# Editing a minibinder against a bacterial GCN5-related N-acetyltransferase

Target, a bacterial GCN5-related N-acetyltransferase: MELLIKKYDKLTLDELYALIEARIEVFIVGQIGAYQDLDFKDTESYHLLYKDGREVAAYLRIVPKGVGYDKISFGRVLVKEKYRGKQFGRLIVENAVKFITDELKEQEIKIGAQKYLEKFYESCGFKTVSDTYDVLGIEHVDMIYKL

Starting binder: QNMFELLFKDFDMSPDEQEDVRRHLEKDAERQADAEGDDMSPEERERRRQELLRRYANSQGGSKHF

All structures and binding outcomes here are computed predictions, not measurements.

## Candidate 1: p.Asp12Asn and p.Asn58Arg

Binder Asp12 touches target Gln87 and forms a salt bridge with Arg90, while binder Asn58 hydrogen-bonds to target Arg84. The candidate comes out ahead of the starting design in the prediction, and both edits are kept. Asn12 gives up the salt bridge but retains a backbone hydrogen bond to Arg90, and Arg58 only grazes the target. Target Arg84 now pairs with binder Asp10, which may explain the gain.

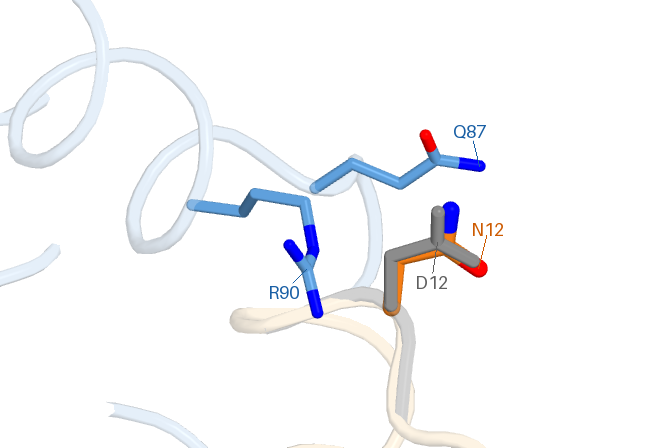
The p.Asp12Asn edit near target Gln87 and Arg90, with the old side chain gray, the new one orange and target residues blue. The close-ups each come from a single predicted structure, whose polar contacts are dashed; some don't hold up in repeat predictions, and the text doesn't count them.

## Candidate 2: p.Phe11Val and p.Asp28Glu

Binder Phe11 rests against target Val77, Gly89 and Phe120; binder Asp28 lies by target Ile138 and the like-charged Glu139. In the prediction, this pair falls far behind the best design so far and is discarded. The binder cannot be placed reliably. Valine may underfill the hydrophobic site, or glutamate may worsen the repulsion.

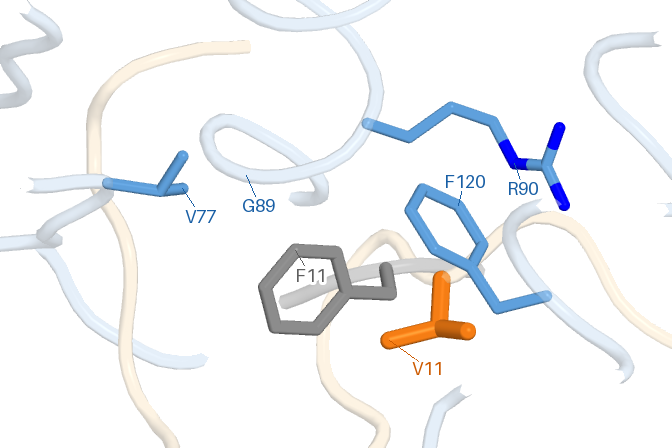
The p.Phe11Val edit, laid onto the earlier pose, with target Val77, Gly89, Arg90 and Phe120.

## Candidate 3: p.Leu6Ser

Leu6, in the binder's first helix, leans on target Arg84. Serine here is predicted to destabilize the complex greatly, so leucine stays. No dependable binding mode emerges, perhaps because serine is too short to cover the aliphatic stem of the arginine.

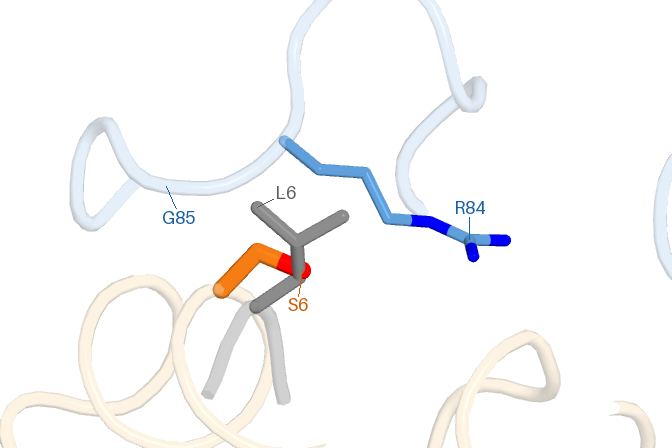
The p.Leu6Ser edit beside target Arg84 and Gly85.

## Candidate 4: p.His24Met and p.Lys64Gly

Binder His24 contacts target Lys115 and Tyr116. Lys64, in the binder's tail, touches target Tyr35 and hydrogen-bonds to Gln31 and Arg76. The candidate comes out behind in the prediction and is dropped. Met24 has the same neighbors as histidine. Gly64 bonds through its backbone to Arg76 and Gly112 but loses Gln31 and Tyr35. That loss, or a floppier tail, could be responsible.

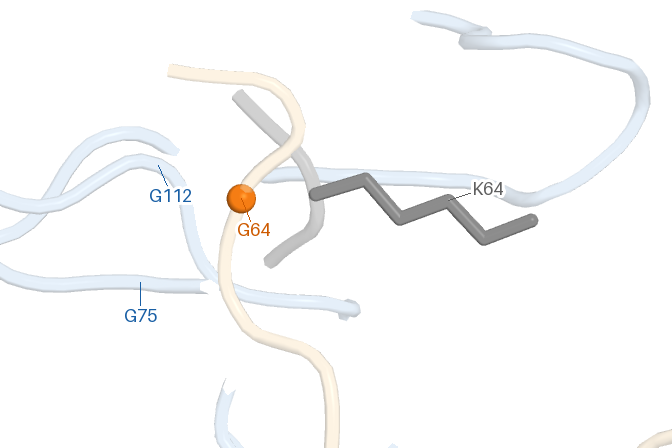
The p.Lys64Gly edit, with the old binder laid onto the new pose, near target Gly75 and Gly112.

## Candidate 5: p.Lys9Phe and p.Arg58Leu

Binder Lys9 touches target Gly85 and shares a backbone hydrogen bond with Gln87; binder Arg58 skims target Val26, Gly30 and Arg84. The prediction puts this candidate far behind, and neither edit survives. Its placement is too uncertain to read contacts from. Both edits replace a charged side chain with a hydrophobic one, which may suit these positions poorly.

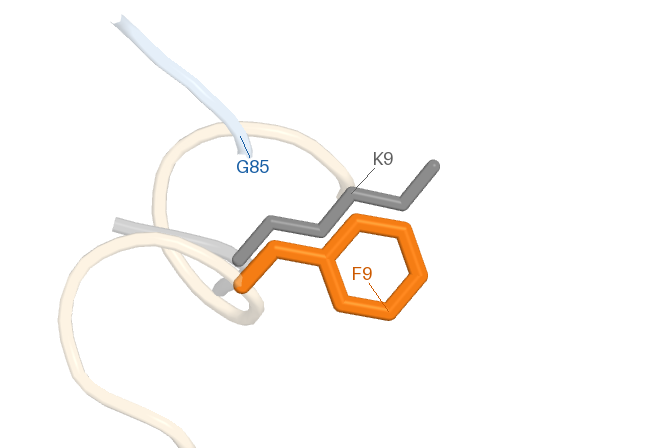
The p.Lys9Phe edit next to target Gly85.

## Candidate 6: p.His24Lys and p.Gln60Val

Binder His24 sits against target Lys115 and Tyr116. Binder Gln60 contacts target Val26, Val79 and Arg84, and hydrogen-bonds to the Val79 backbone. Together the edits are predicted to stabilize the complex, giving a new best design so far. Lys24 keeps its neighbors and adds a salt bridge to target Glu118, while Val60 settles against Leu78 and Val79. Either the charge pairing or the hydrophobic fit could supply the gain.

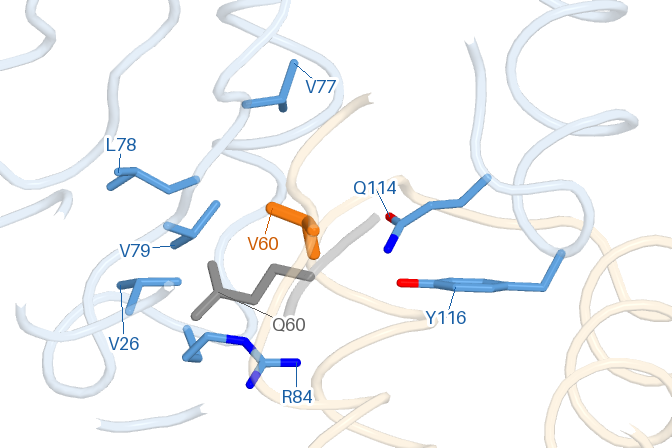
The p.Gln60Val edit among target Val26, Leu78, Val79 and Arg84.

## Candidate 7: p.Phe11Val and p.Val60Leu

Binder Phe11 now meets target Gly89, Leu117 and Phe120, and binder Val60 meets target Leu78 and Val79. A large destabilization is predicted, so both edits are rejected. The model finds no trustworthy arrangement. Valine at 11 has again accompanied a large setback, which casts suspicion on it, although Leu60 might also crowd its site.

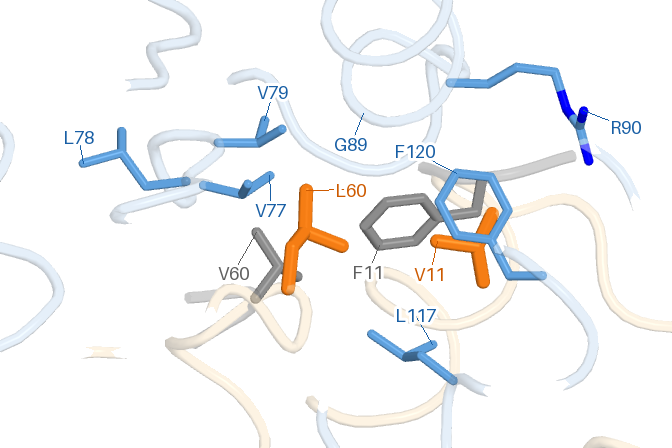
The p.Phe11Val and p.Val60Leu edits with target Leu78, Val79, Gly89, Leu117 and Phe120.

## Candidate 8: p.Ala57Leu and p.Phe66Gln

Binder Ala57 hydrogen-bonds through its backbone to target Arg84. The binder's terminal Phe66 does likewise with target Arg61 and touches Tyr69. This candidate comes out ahead in the prediction, and both edits carry forward. Leu57 makes the same bond as alanine. Gln66 retains the old contacts, reaches target Ser73 and hydrogen-bonds to Lys41, suggesting that an amide suits this polar site.

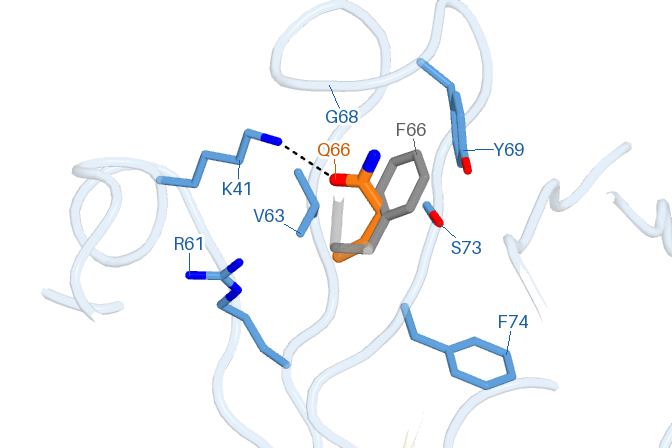
The p.Phe66Gln edit near target Lys41, Arg61, Tyr69 and Ser73.

## Candidate 9: p.Asp28Phe

Asp28, in the binder's second helix, sits close to the negative charge of target Glu139. With phenylalanine there, the design comes out behind in the prediction, so aspartate remains. Phe28 touches target Gly137 and removes the repulsion, but binder Arg31 no longer nestles against Glu139. The ring may disturb this neighbor.

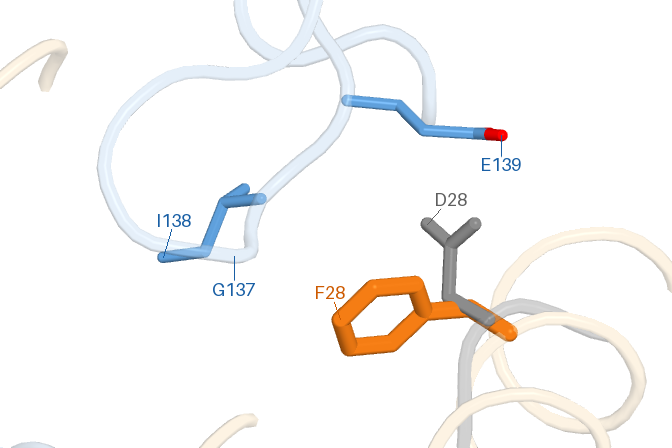
The p.Asp28Phe edit beside target Gly137, Ile138 and Glu139.

## Candidate 10: p.Asp28Phe and p.Lys64Pro

Binder Asp28 is still near target Glu139, and binder Lys64 touches target Phe27 and Tyr35, with backbone bonds to Tyr35 and Arg76. The pair is predicted to destabilize the complex and is set aside. Phe28 meets Ile138 and Glu139, and binder Arg31 again loses its snug fit. Pro64 touches Tyr35 and Leu136, keeping only the Arg76 bond. Since Phe28 alone is unfavorable, proline's share is unclear.

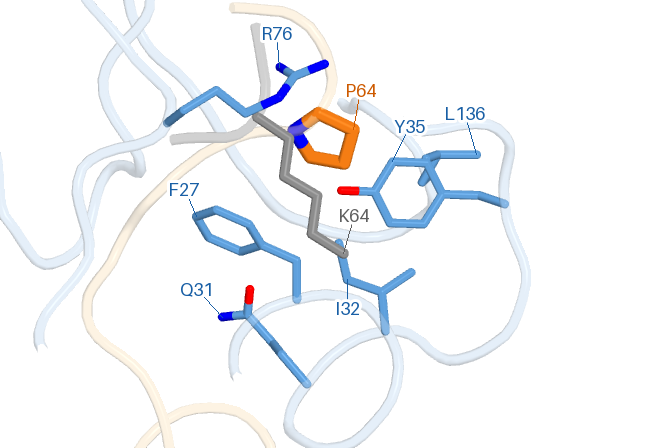
The p.Lys64Pro edit with target Phe27, Tyr35, Arg76 and Leu136.

## Candidate 11: p.Leu57Phe and p.Arg58Asn

At the end of the binder's third helix, Leu57 makes a backbone bond to target Arg84, and Arg58 touches target Gly30. The prediction places this candidate behind, and it is not kept. Phe57 preserves the Arg84 bond, and Asn58 adds a hydrogen bond to the Gly30 backbone. These contacts do not explain the decline.

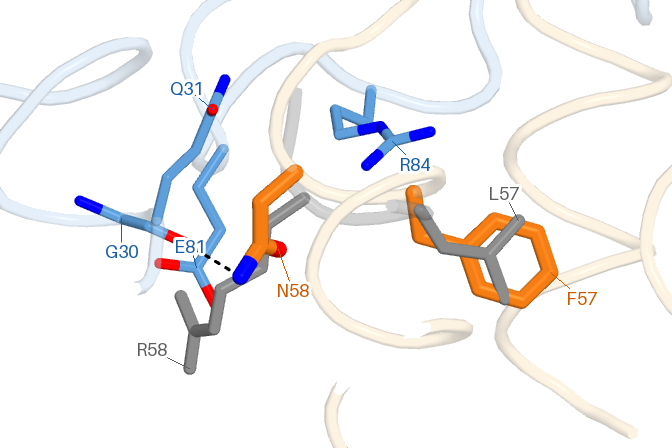
The p.Leu57Phe and p.Arg58Asn edits near target Gly30, Gln31, Glu81 and Arg84.

## Candidate 12: p.Leu7Ile and p.Phe11Leu

Binder Leu7 contacts target Tyr116, and binder Phe11 lies against target Gly89, Leu117 and Phe120. These edits come out behind in the prediction and are discarded. Both new residues keep the old partners. Leucine may fill the Phe11 site less fully than a ring, though more fully than valine, but Ile7 could also contribute.

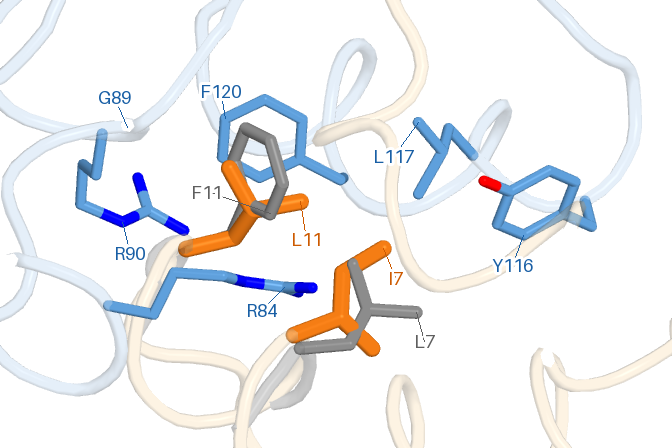
The p.Leu7Ile and p.Phe11Leu edits with target Gly89, Tyr116, Leu117 and Phe120.

## Candidate 13: p.Glu17Gln

Glu17, in the binder's second helix, rests on target Lys119. The prediction comes out about level, and glutamate stays. Gln17 hydrogen-bonds to the Lys119 backbone and to Ser123, while binder Ser63 loses bonds to target Arg76 and Gly112. A negative charge at 17 appears dispensable.

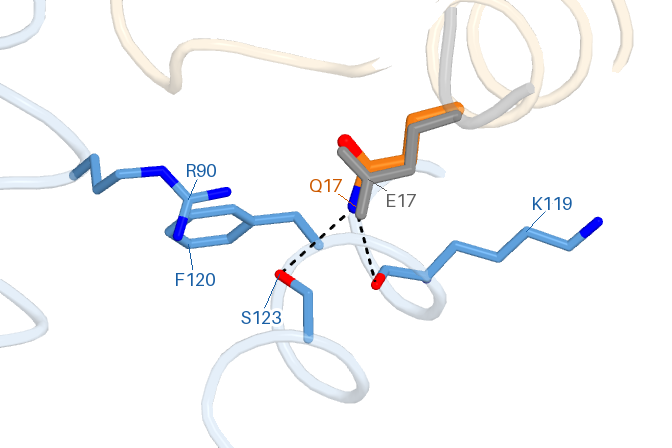
The p.Glu17Gln edit near target Lys119, Phe120 and Ser123.

## Candidate 14: p.Asn12Gly and p.Gln66Ser

Binder Asn12 touches target Gln87, while binder Gln66 engages target Lys41, Arg61, Tyr69 and Ser73. The pair is predicted to destabilize the complex severely and is dropped. How the binder would sit is unresolved. Glycine may loosen the loop after Phe11, or serine may be too short to reach Lys41.

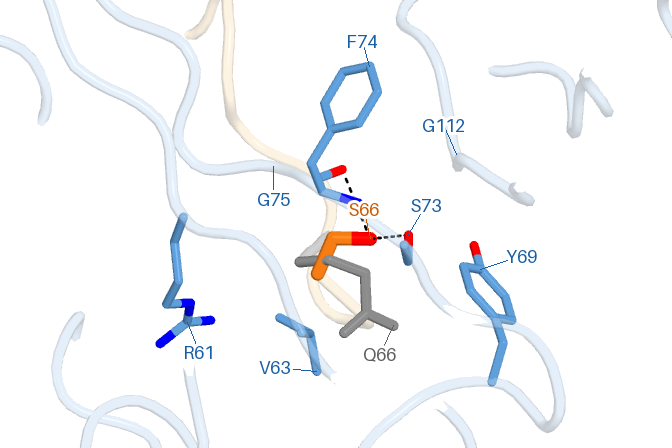
The p.Gln66Ser edit with target Arg61, Val63, Tyr69 and Ser73.

## Candidate 15: p.Val21Ala

Val21, in the binder's second helix, presses on target Tyr116. Alanine comes out ahead in the prediction and joins the best design so far. Ala21 only brushes the tyrosine, and binder Leu52 regains contact with target Ile32. The smaller side chain may relieve crowding, and alanine also favors a helix more than valine does.

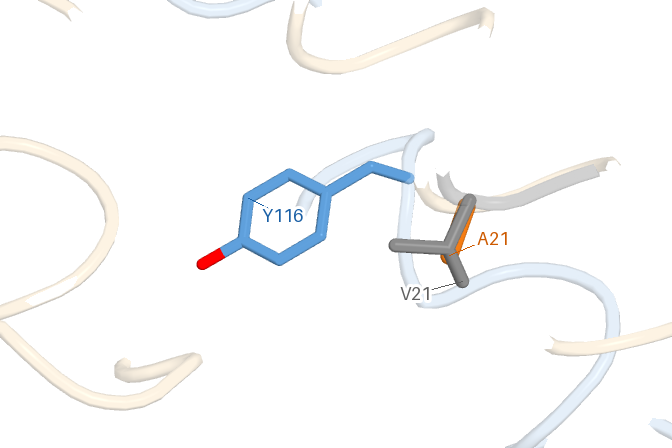
The p.Val21Ala edit beside target Tyr116.

## Candidate 16: p.Leu7Thr and p.Asn12Val

Binder Leu7 touches target Tyr116, and binder Asn12 touches target Gln87. Predicted stability is essentially unchanged, so neither edit is adopted. Thr7 trades Tyr116 for a hydrogen bond to Arg84, while Val12 contacts Gln87 and Arg90. Both positions may be tolerant, or the effects may cancel.

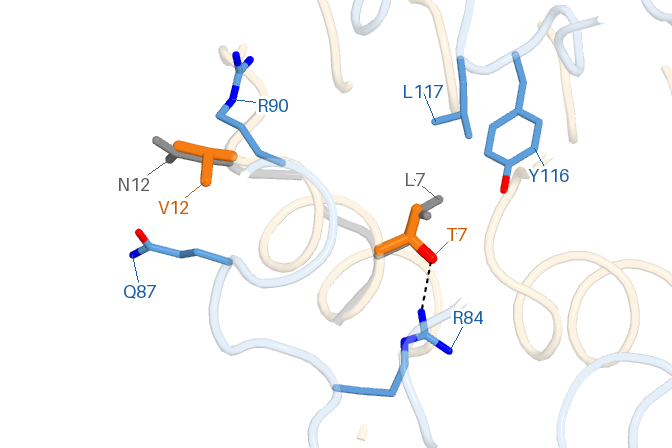
The p.Leu7Thr and p.Asn12Val edits with target Arg84, Gln87, Arg90 and Tyr116.

## Candidate 17: p.Leu6Glu and p.Ser63His

Binder Leu6 lies on target Arg84, and binder Ser63 hydrogen-bonds to the backbones of target Arg76 and Gly112. This candidate falls behind in the prediction and is rejected. Glu6, longer than serine, still reaches Arg84. His63 meets Phe27 and Tyr35, keeping a bond to Arg76 but losing Gly112, and binder Lys64 loses its bond to target Gln31. The larger histidine may displace the tail.

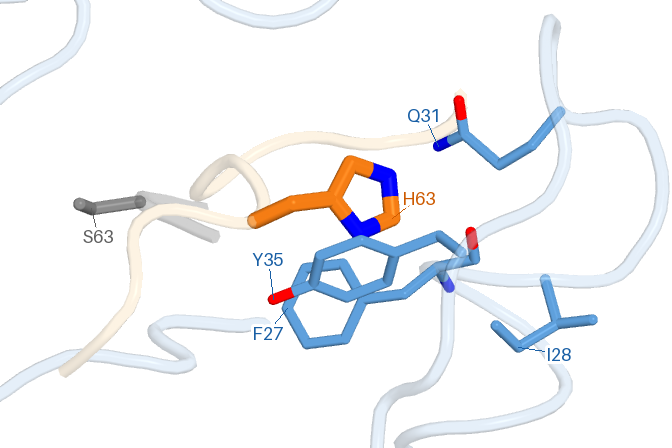
The p.Ser63His edit, with the old binder laid onto the new pose, near target Phe27, Ile28, Gln31 and Tyr35.

## Candidate 18: p.Ala21Gly and p.Arg55Leu

Binder Ala21 lightly contacts target Tyr116, and binder Arg55 lies against target Ile32. The prediction shows about a tie, and the edits are not kept. Gly21 remains marginal to the interface. Leu55 still covers Ile32 and adds a backbone bond to Gln31, suggesting that a nonpolar surface is enough here.

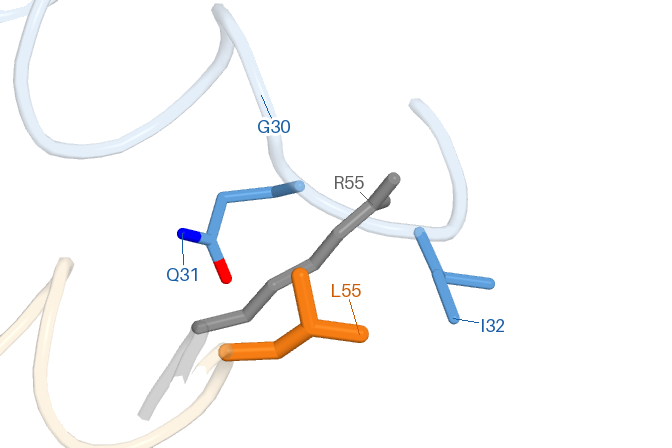
The p.Arg55Leu edit near target Gly30, Gln31 and Ile32.

## The final design

Candidate 15 is the best overall, coming out far ahead of the starting design in the prediction, with a confidently modelled interface. It carries p.Asp12Asn, p.Val21Ala, p.His24Lys, p.Ala57Leu, p.Asn58Arg, p.Gln60Val and p.Phe66Gln.

Final binder: QNMFELLFKDFNMSPDEQEDARRKLEKDAERQADAEGDDMSPEERERRRQELLRRYLRSVGGSKHQ

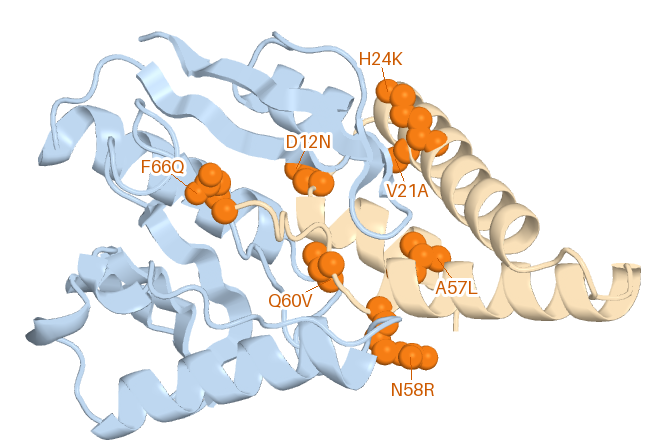
The final complex, with the target pale blue, the binder pale orange and side chains that differ from the start as orange spheres.

## What this target wants from a binder

In the binder's first helix, the predictions favor leucine at 6 and aspartate at 10 against target Arg84, and phenylalanine at 11 against target Gly89, Leu117 and Phe120. In the second helix, they favor a small residue at 21 beside target Tyr116 and lysine at 24 near target Glu118. Binder Asp28 and Arg31 stay, the latter forming salt bridges with target Asp134 and Glu139.

The binder's third helix covers target Ile32 and Ile138, and its tail bonds to the target backbone at Arg76, Val77 and Gly112. Along that tail, the favored design has a compact valine at 60, a small serine at 63, a long lysine at 64 and a polar glutamine at 66.

The predictions most directly discourage serine at binder position 6 and phenylalanine at 28. With less certainty, because the edits come in pairs, they discourage shrinking 11 or 66, enlarging 60 or 63, glycine at 12, glycine or proline at 64, and hydrophobic residues at 9 or 58.